User: The target is a Bacillus PD(D/E)XK endonuclease domain-containing protein.

Target sequence: MNRRGMIGYASEKLVELDLLFQGVVVLLPSQPDLEYDLVAIVDGGHFKVQVKTGKRKEDKALIADLRKSANPRNPYKRLHYEQGDVDIFAITDPETRRVAYFPLGEVKREVTFRFEERSCNNGHEERPFDDFTDIRTAIERMKRLRGNAEEVSA

Starting minibinder: MMTFKEKIDYYKKQGLITTLKDLIEAAKELAGAYIRDGLEKGLNSEEYAEDLSEASKLAREELRKSNQ

Computed backbone of the complex, before any changes:
């Protein structure tokens, strides 16, 4: 297993442990080459989770690129995950071992979570890291984006 | 070098790990160390991967026991 595969493996285990800590049932797929890394069962719903290792910008922010990696075997594959491939991204913070959860479709490319208070002068959308540590928050945001009443009842 | 299980047994004897949450936090520390070592040092350590797999198993087993 190469270095990137090992870092990804450790991030997947960190997310598994974080969800276990939250009392969430986690299913691990036995086959390779899926678009998601694990399935979280929350209140009877099944949510496909893709794990991303977050990149720290000092003590100020955690950043993750939510696009697919380049696919050398299918150059026509989209750079973005599609609905049905992934429901929730889990973004690890390697320094604190905490995890942020974020739905597919809210941003096109990358998400930024903030650890520090920000200047209010320029009005960029700010996402405090502590607001995204519960997978249920990401699920609620996902359901709003999709407008699917049947998934809300599940 | 101490395995994760040996370290946990030592910390239990010292009173530093007494709950399921303590165990999970220790396992998350192991995972975090693995990520940092890979990112900062470029290390490729299969020992960490095996140890982390065992840590996950221990955490799941303790959860099962607490639900009995």
């Amino acid at each position: 297993m190469n270095r990137r595969g090992m870092i990804g493996y450790a991030s997947e285990k960190l997310v598994e442990l974080d969800l276990l800590f939250q009392g969430v049932v986690v299913l691990l797929p036995s086959q390779p080459d899926l678009e998601y890394d694990l399935v979280a069962i929350v209140d009877g719903g099944h949510f496909k989770v893709q794990v991303k290792t977050g990149k720290r910008k000092e003590d100020k922010a955690l950043i993750a690129d939510l696009r697919k990696s380049a696919n050398p075997r299918n150059p026509y594959k989209r750079l973005h995950y599609e609905q049905g491939d992934v429901d929730i991204f889990a973004i690890t913070d390697p320094e604190t071992r905490r995890v942020a959860y974020f739905p597919l479709g809210e941003v096109k490319r990358e998400v930024t979570f903030r650890f520090e208070e920000r200047s209010c002068n320029n009005g960029h959308e700010e996402r405090p890291f502590d607001d995204f540590t519960d997978i249920r928050t990401a699920i609620e945001r996902m359901k709003r984006l999709r407008g699917n009443a049947e998934e809300v009842s599940a | 070098m101490m395995t994760f299980k040996e370290k946990i047994d030592y910390y239990k004897k010292q009173g530093l790990i007494t709950t399921l949450k303590d165990l999970i936090e220790a396992a998350k520390e192991l995972a975090g160390a693995y990520i940092r070592d890979g990112l900062e040092k470029g290390l490729n350590s299969e020992e960490y991967a095996e140890d982390l797999s065992e840590a996950s198993k221990l955490a799941r087993e303790e959860l099962r026991k607490s639900n009995q």

All structures and binding outcomes here are predictions, with no measurements behind them.

Is the binder worse after Lys28Asp?

Advisor: Yes, it is predicted to bind worse. Lys28, on binder helix 2, forms a salt bridge with target Asp18 and lies against Leu14, Leu17 and Arg97. The variant has no reliable pose, but a short acid probably loses that packing and repels Asp18. The starting sequence remains the working design.

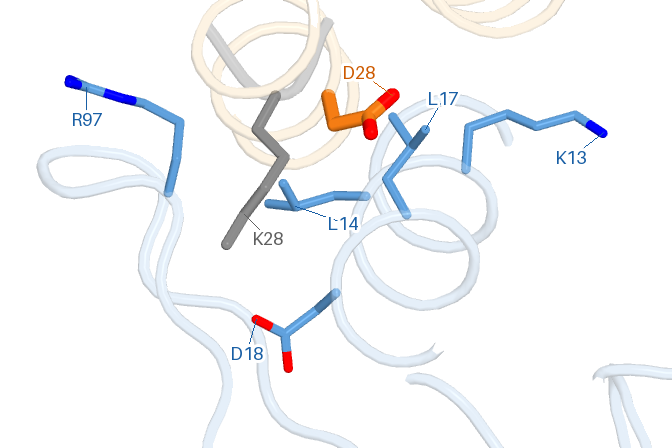
Lys28Asp overlaid on the earlier pose near target Asp18 and Arg97, with the old side chain gray, the new one orange and target residues blue. Only one of the repeated predictions is pictured each time, with dashes for its possible hydrogen bonds; the text counts only contacts that most of the models share.

User: How do Ala31Lys and Leu39Glu alter recognition of the target?

Advisor: Predicted recognition worsens. On binder helix 2, Ala31 meets target Leu14 and Leu39 meets target Ile7. The variant cannot be placed confidently. Putting charges against these hydrophobic residues may be costly, though neither substitution can be singled out.

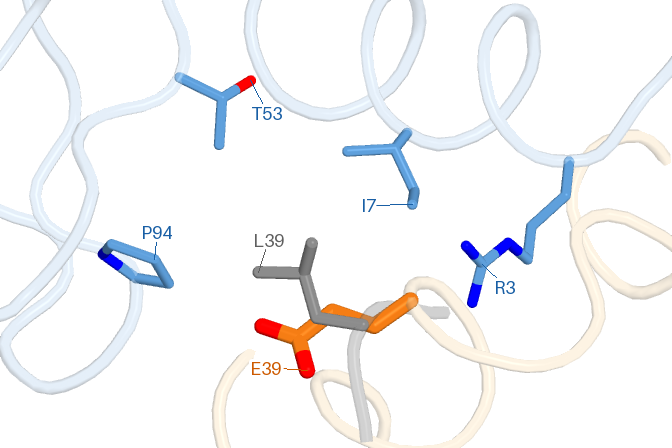
Leu39Glu overlaid on the earlier pose near target Arg3 and Ile7.

User: Do Ala31Tyr and Glu46Leu make a better or a worse binder?

Advisor: A worse binder, by prediction, with an uncertain pose. Tyrosine may be too large for the space where binder Ala31 meets target Leu14. Glu46, on binder helix 3, only grazes target Met1, but its replacement could also contribute.

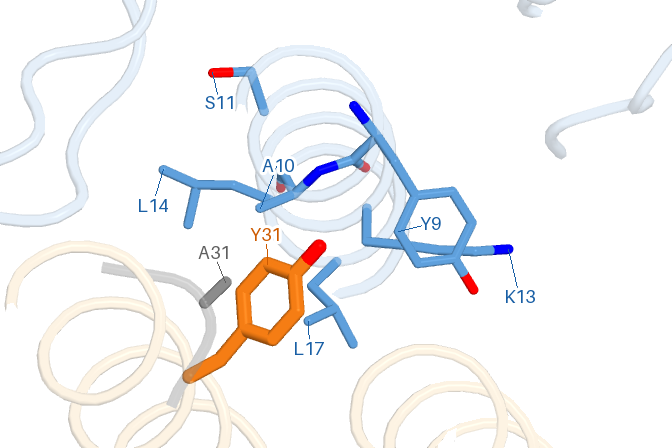
Ala31Tyr overlaid on the earlier pose near target Ala10 and Leu14.

User: Is the binder worse after Ile35Val and Asn44Leu?

Advisor: Yes, computed binding is worse. Binder Ile35 nestles against target Ala10, Ser11 and Pro94, while binder loop residue Asn44 just brushes target Arg3. Valine is one carbon smaller and may underfill its site, though no dependable pose confirms this.

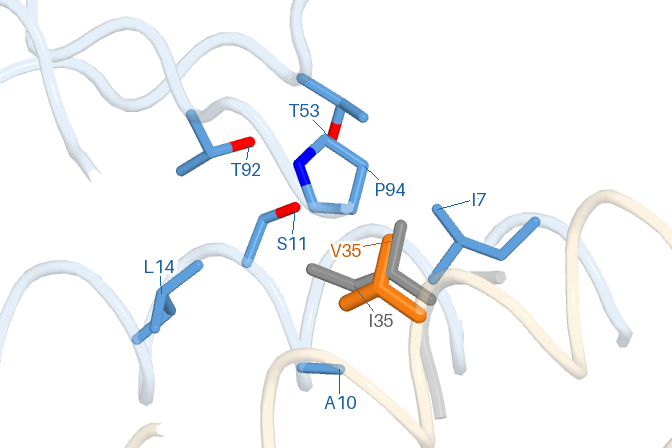
Ile35Val beside target Ala10, Ser11 and Pro94.

User: What do Gly32Ala and Leu39Lys do to recognition?

Advisor: Predicted recognition improves greatly. On binder helix 2, Ala32 rests against target Pro94 and Arg97, which glycine hardly reaches. Position 39 trades packing against target Ile7 for a backbone hydrogen bond to target Arg3. Target Arg97 also gains a salt bridge with binder Glu29 and is no longer close to the like-charged binder Arg36. Alanine plausibly fills a gap and steadies the helix, but the credit belongs to the pair. Both enter the working design.

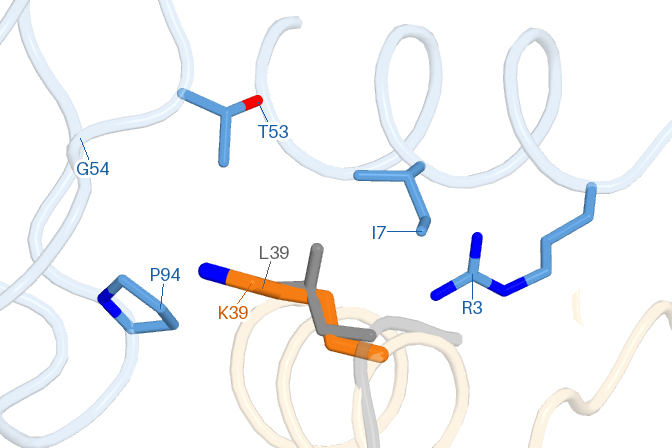
Leu39Lys beside target Arg3, Ile7 and Gly54.

User: Is the binder better or worse with Glu29Asp?

Advisor: Worse, according to the prediction. Binder Asp29 keeps the packing and salt bridge with target Arg97. However, binder Lys28 loses its hydrogen bond to that arginine's backbone, and binder Ala49 and Leu52 lose contact with target Met6 and Lys13, respectively. The shorter acid may hold its partner only by shifting the binder.

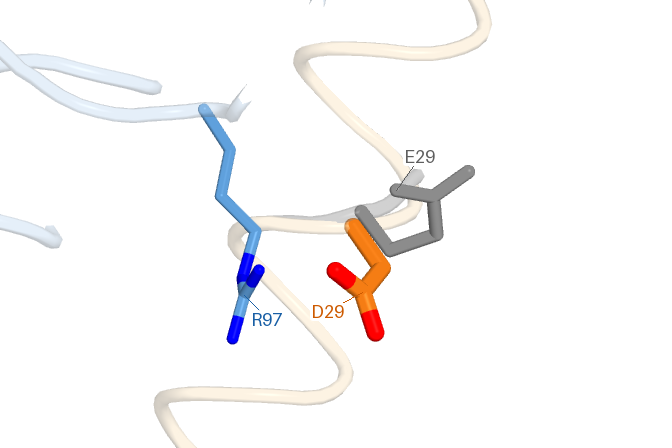
Glu29Asp beside target Arg97.

User: Is a variant with Glu29Phe and Leu52Phe worse than the working design?

Advisor: Yes, it is predicted to bind far worse, and no convincing pose emerges. Phenylalanine cannot replace binder Glu29's salt bridge to target Arg97. On binder helix 3, another ring may crowd the place where Leu52 meets target Tyr9, Ala10 and Lys13.

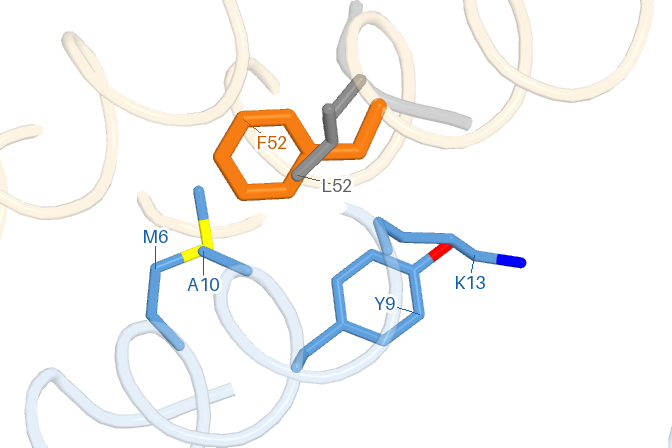
Leu52Phe beside target Tyr9, Ala10 and Lys13.

User: How does recognition change when Leu52Phe comes with Lys21His?

Advisor: Modelled recognition worsens. Binder His21 still touches target Phe21, and binder Phe52 keeps leucine's partners. Elsewhere, binder Ile24 loses target Leu17 and binder Ala49 loses target Met6. This suggests that substitutions can preserve their local contacts while disturbing the wider fit.

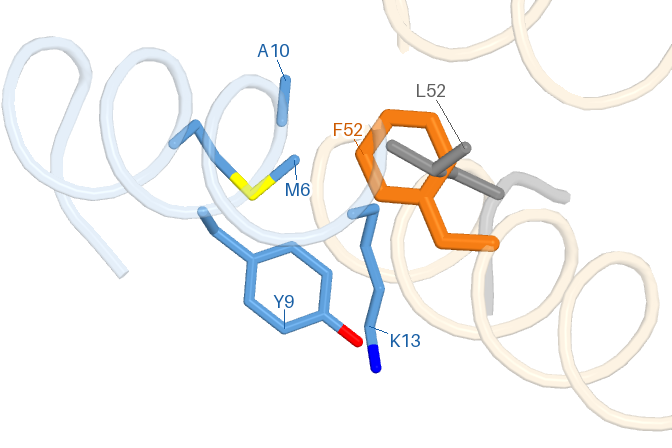
Leu52Phe among target Met6, Tyr9, Ala10 and Lys13.

User: Does Ala32Trp give a better or a worse binder?

Advisor: A far worse one is predicted. Binder Ala32 fits against target Pro94 and Arg97, whereas the variant has no trustworthy placement. A space suited to a methyl group probably cannot hold an indole ring.

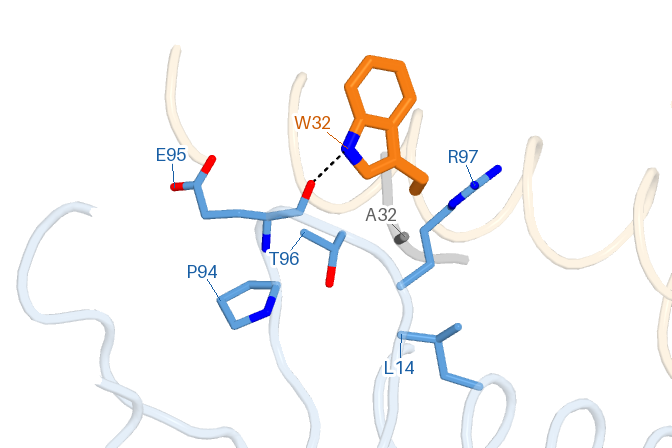
Ala32Trp beside target Pro94 and Arg97.

User: Is binding worse after Tyr34Lys and Lys39Tyr?

Advisor: Yes, predicted binding is far worse, with the pose unresolved. Binder Tyr34 covers target Met6 and Ala10, and binder Lys39 makes a backbone hydrogen bond to target Arg3. Losing aromatic packing at 34, adding bulk at 39, or both could be responsible.

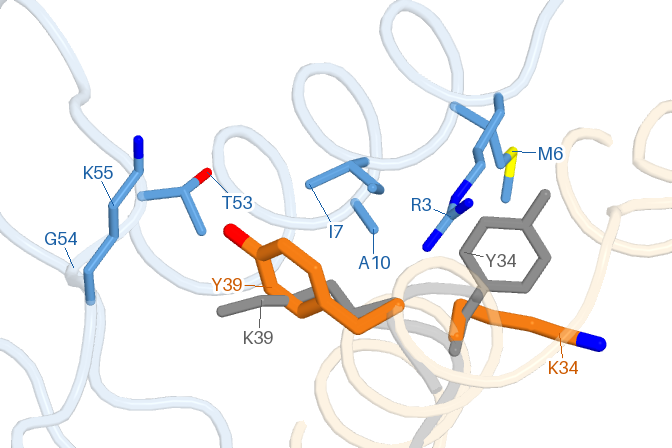
Tyr34Lys and Lys39Tyr near target Arg3, Met6 and Ala10.

User: How do Lys28Thr and Arg60Lys affect recognition?

Advisor: It worsens sharply in the prediction. Binder Lys28 pairs with target Asp18, while binder Arg60, on helix 3, pairs with target Glu16 and hydrogen bonds to the target's Val26 backbone. The variant's geometry is uncertain. Threonine lacks lysine's reach and charge, and lysine may not manage both of arginine's interactions.

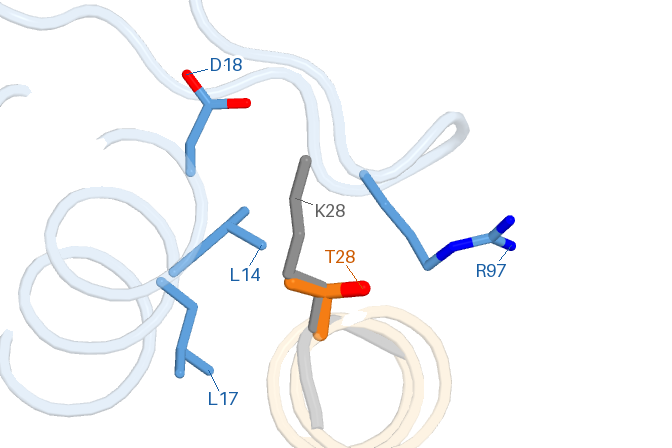
Lys28Thr beside target Leu14, Leu17, Asp18 and Arg97.

User: Is the binder better or worse with Ile35Lys and Asn44Met?

Advisor: Far worse, as modelled, and without a credible pose. Binder Asn44 has no persistent target contact, whereas Ile35 sits against target Ala10, Ser11 and Pro94. Burying a charge there is a likely problem, though the pair does not isolate it.

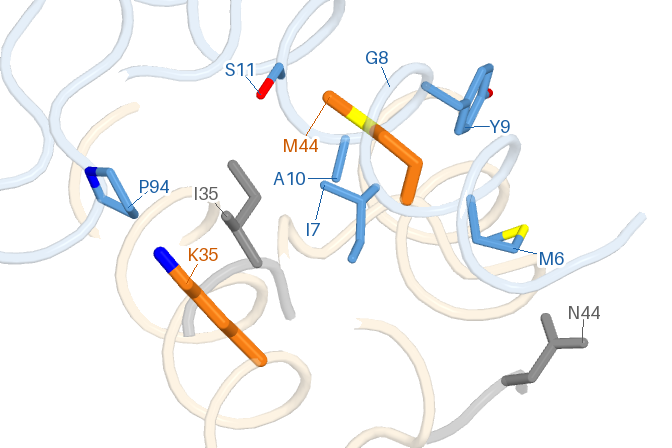
Ile35Lys and Asn44Met overlaid on the earlier pose near target Met6, Ala10 and Pro94.

User: Do Glu29Trp and Ser45Leu leave the binder worse?

Advisor: Yes, it is expected to bind far worse. Tryptophan removes the charge that pairs binder Glu29 with target Arg97, and leucine enlarges a binder loop residue that only skims target Met6. Either larger side chain might obstruct docking, but there is no firm pose to show it.

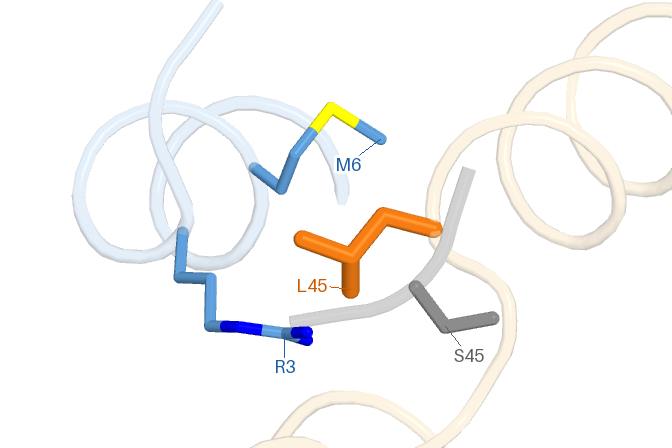
Ser45Leu beside target Arg3 and Met6.

User: What happens to recognition with Ile24Val and Arg36Lys?

Advisor: Predicted recognition becomes much worse. Binder Ile24 fits against target Leu17, Leu20 and Phe21. Binder Arg36 lies along target Pro94 and Glu95, hydrogen bonding to the proline's backbone. Both substitutions are conservative, yet the variant finds no clear pose, suggesting that exact shape matters at one or both sites.

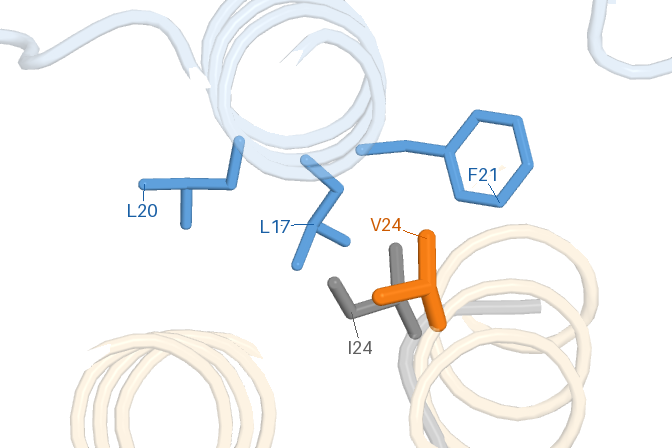
Ile24Val beside target Leu17, Leu20 and Phe21.

User: Does Glu25Asn make a better or a worse binder?

Advisor: A better binder is predicted. Glu25, on binder helix 2, forms a salt bridge with target Arg97, while Asn25 makes only glancing contact with target Phe21 and Arg97. These contacts do not explain the gain. Asn25 joins the working design.

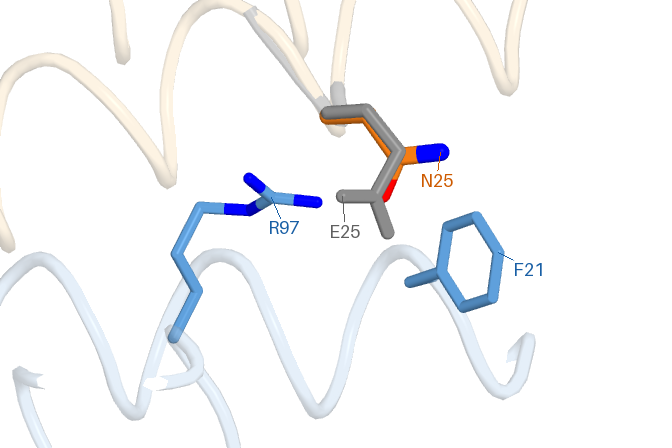
Glu25Asn beside target Phe21 and Arg97.

User: Is the binder worse after Ala27Phe and Lys28Trp?

Advisor: Yes, computed binding is far worse. Binder Ala27 sits against target Leu17, and binder Lys28 bonds to target Asp18 and the Arg97 backbone. The variant cannot be positioned reliably. It gives up the salt bridge, and two adjacent aromatics probably crowd the target helix.

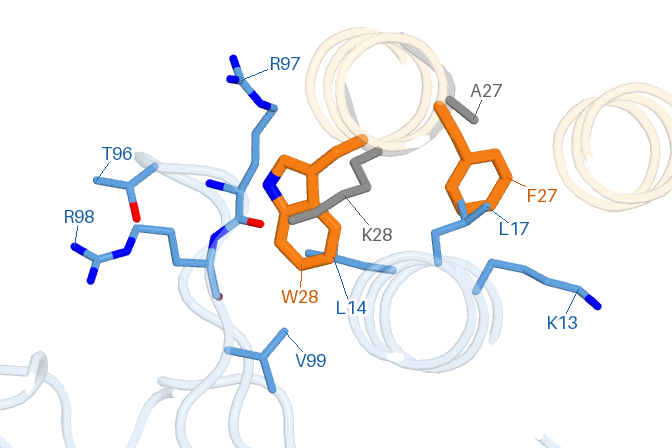
Ala27Phe and Lys28Trp overlaid on the earlier pose near target Leu14, Leu17 and Arg97.

User: How do Asn44Asp and Ala49Arg alter recognition?

Advisor: Predicted recognition improves greatly. In the binder loop, Asp44 settles against target Met6, where asparagine has no steady partner. On binder helix 3, Ala49 touches only Met6, but Arg49 spreads across target Arg3, Met6 and Tyr9, hydrogen bonds to the target's Arg4 backbone and makes a backbone hydrogen bond to Tyr9. Binder Ile35 also reaches target Leu14, and binder Lys39 bonds to the target's Gly54 backbone.

These gains apparently outweigh two like-charge approaches, binder Arg49 to target Arg3 and binder Glu40 to target Glu95. Target Arg97 also loses its contacts with binder Glu29 and its hydrogen bond from binder Lys28. Both substitutions enter the working design, their separate contributions unknown.

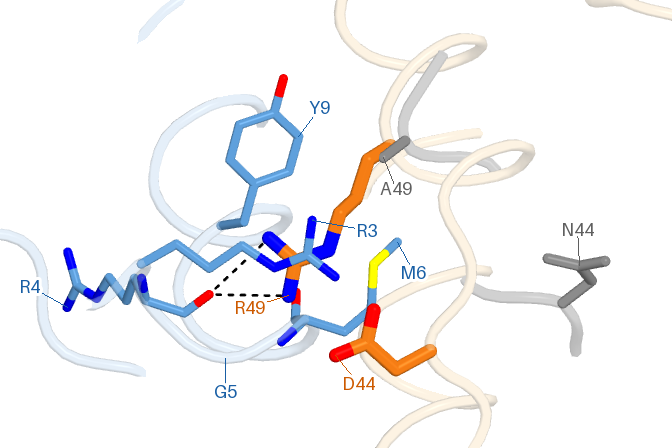
Asn44Asp and Ala49Arg near target Arg3, Arg4, Met6 and Tyr9.

User: Is the binder better or worse with Asp44Met?

Advisor: Worse, by prediction. Binder Met44 keeps target Met6 and adds Ile7, but binder Lys39 loses its own contact with Ile7. Binder Glu29 regains its salt bridge to target Arg97, without rescuing the variant. Methionine may displace Lys39, or aspartate may better support the loop's shape.

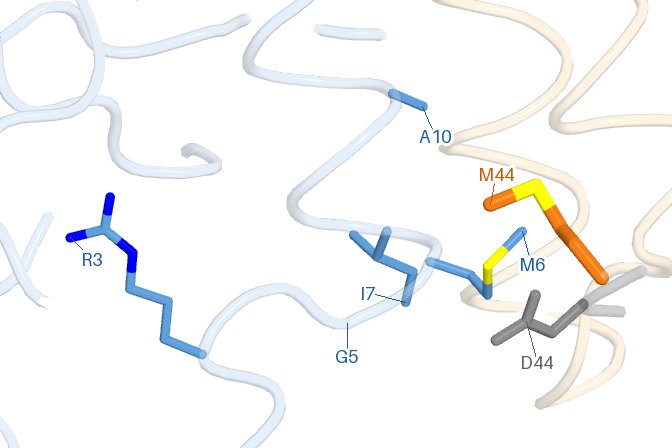
Asp44Met beside target Met6 and Ile7.

User: Is binding worse after Leu52Ile and Arg60Phe?

Advisor: Yes, predicted binding is far worse. Binder Phe60 merely grazes target Leu20, giving up arginine's bonds to target Glu16 and the Val26 backbone. Binder Ile52 keeps target Tyr9 but exchanges Ala10 for Lys13. Binder Ile35 and Lys39 lose target Leu14 and Ile7, respectively, although binder Lys28 and Glu29 recover their bonds to target Arg97 and binder Glu40 moves clear of target Glu95. The lost polar anchor is a plausible cause, but isoleucine's branching may contribute.

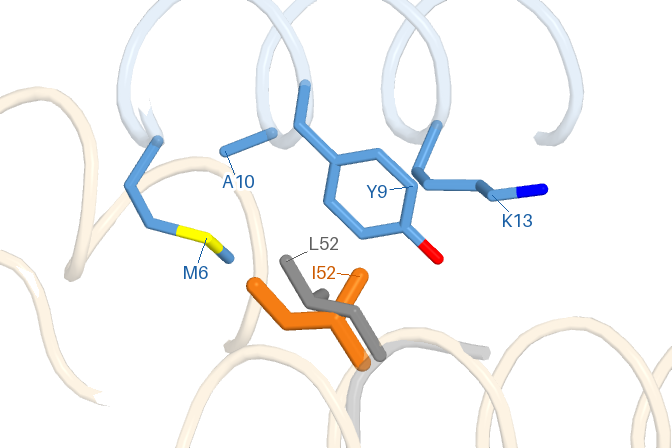
Leu52Ile beside target Tyr9, Ala10 and Lys13.

User: Which design is best overall?

Advisor: The one carrying Glu25Asn, Gly32Ala, Leu39Lys, Asn44Asp and Ala49Arg. It is predicted to bind far better than the start, with a confidently modelled interface.

Final sequence: MMTFKEKIDYYKKQGLITTLKDLINAAKELAAAYIRDGKEKGLDSEEYREDLSEASKLAREELRKSNQ

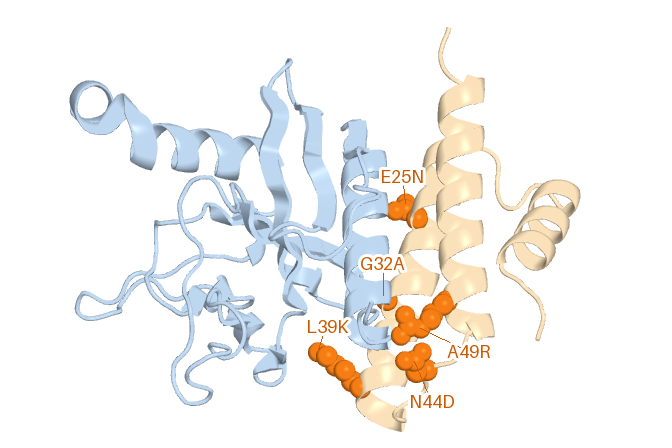
The final complex, with the target pale blue, the binder pale orange and side chains that differ from the start as orange spheres.

User: What does this target want from a binder?

Advisor: The predictions favor closely fitted hydrophobic side chains on binder helix 2: Ile24 against target Leu17, Leu20 and Phe21, Tyr34 against target Met6, and Ile35 against target Ala10, Leu14 and Pro94. Alanine suits binder positions 27, 31 and 32, and leucine suits 52 on helix 3.

Around that core they favor long basic side chains, with binder Lys28 and Arg60 pairing with target Asp18 and Glu16, and binder Arg36, Lys39 and Arg49 reaching the target backbone. Neutral Asn25 and acidic Asp44 are also preferred in the binder.

They disfavor a bulky ring at 32, aspartate at 28 or 29, and methionine at 44. Paired substitutions suggest, less directly, avoiding large residues at 27 and 31, aromatics at 29 and 52, shortened isoleucines, charge in the hydrophobic core and the loss of Arg60.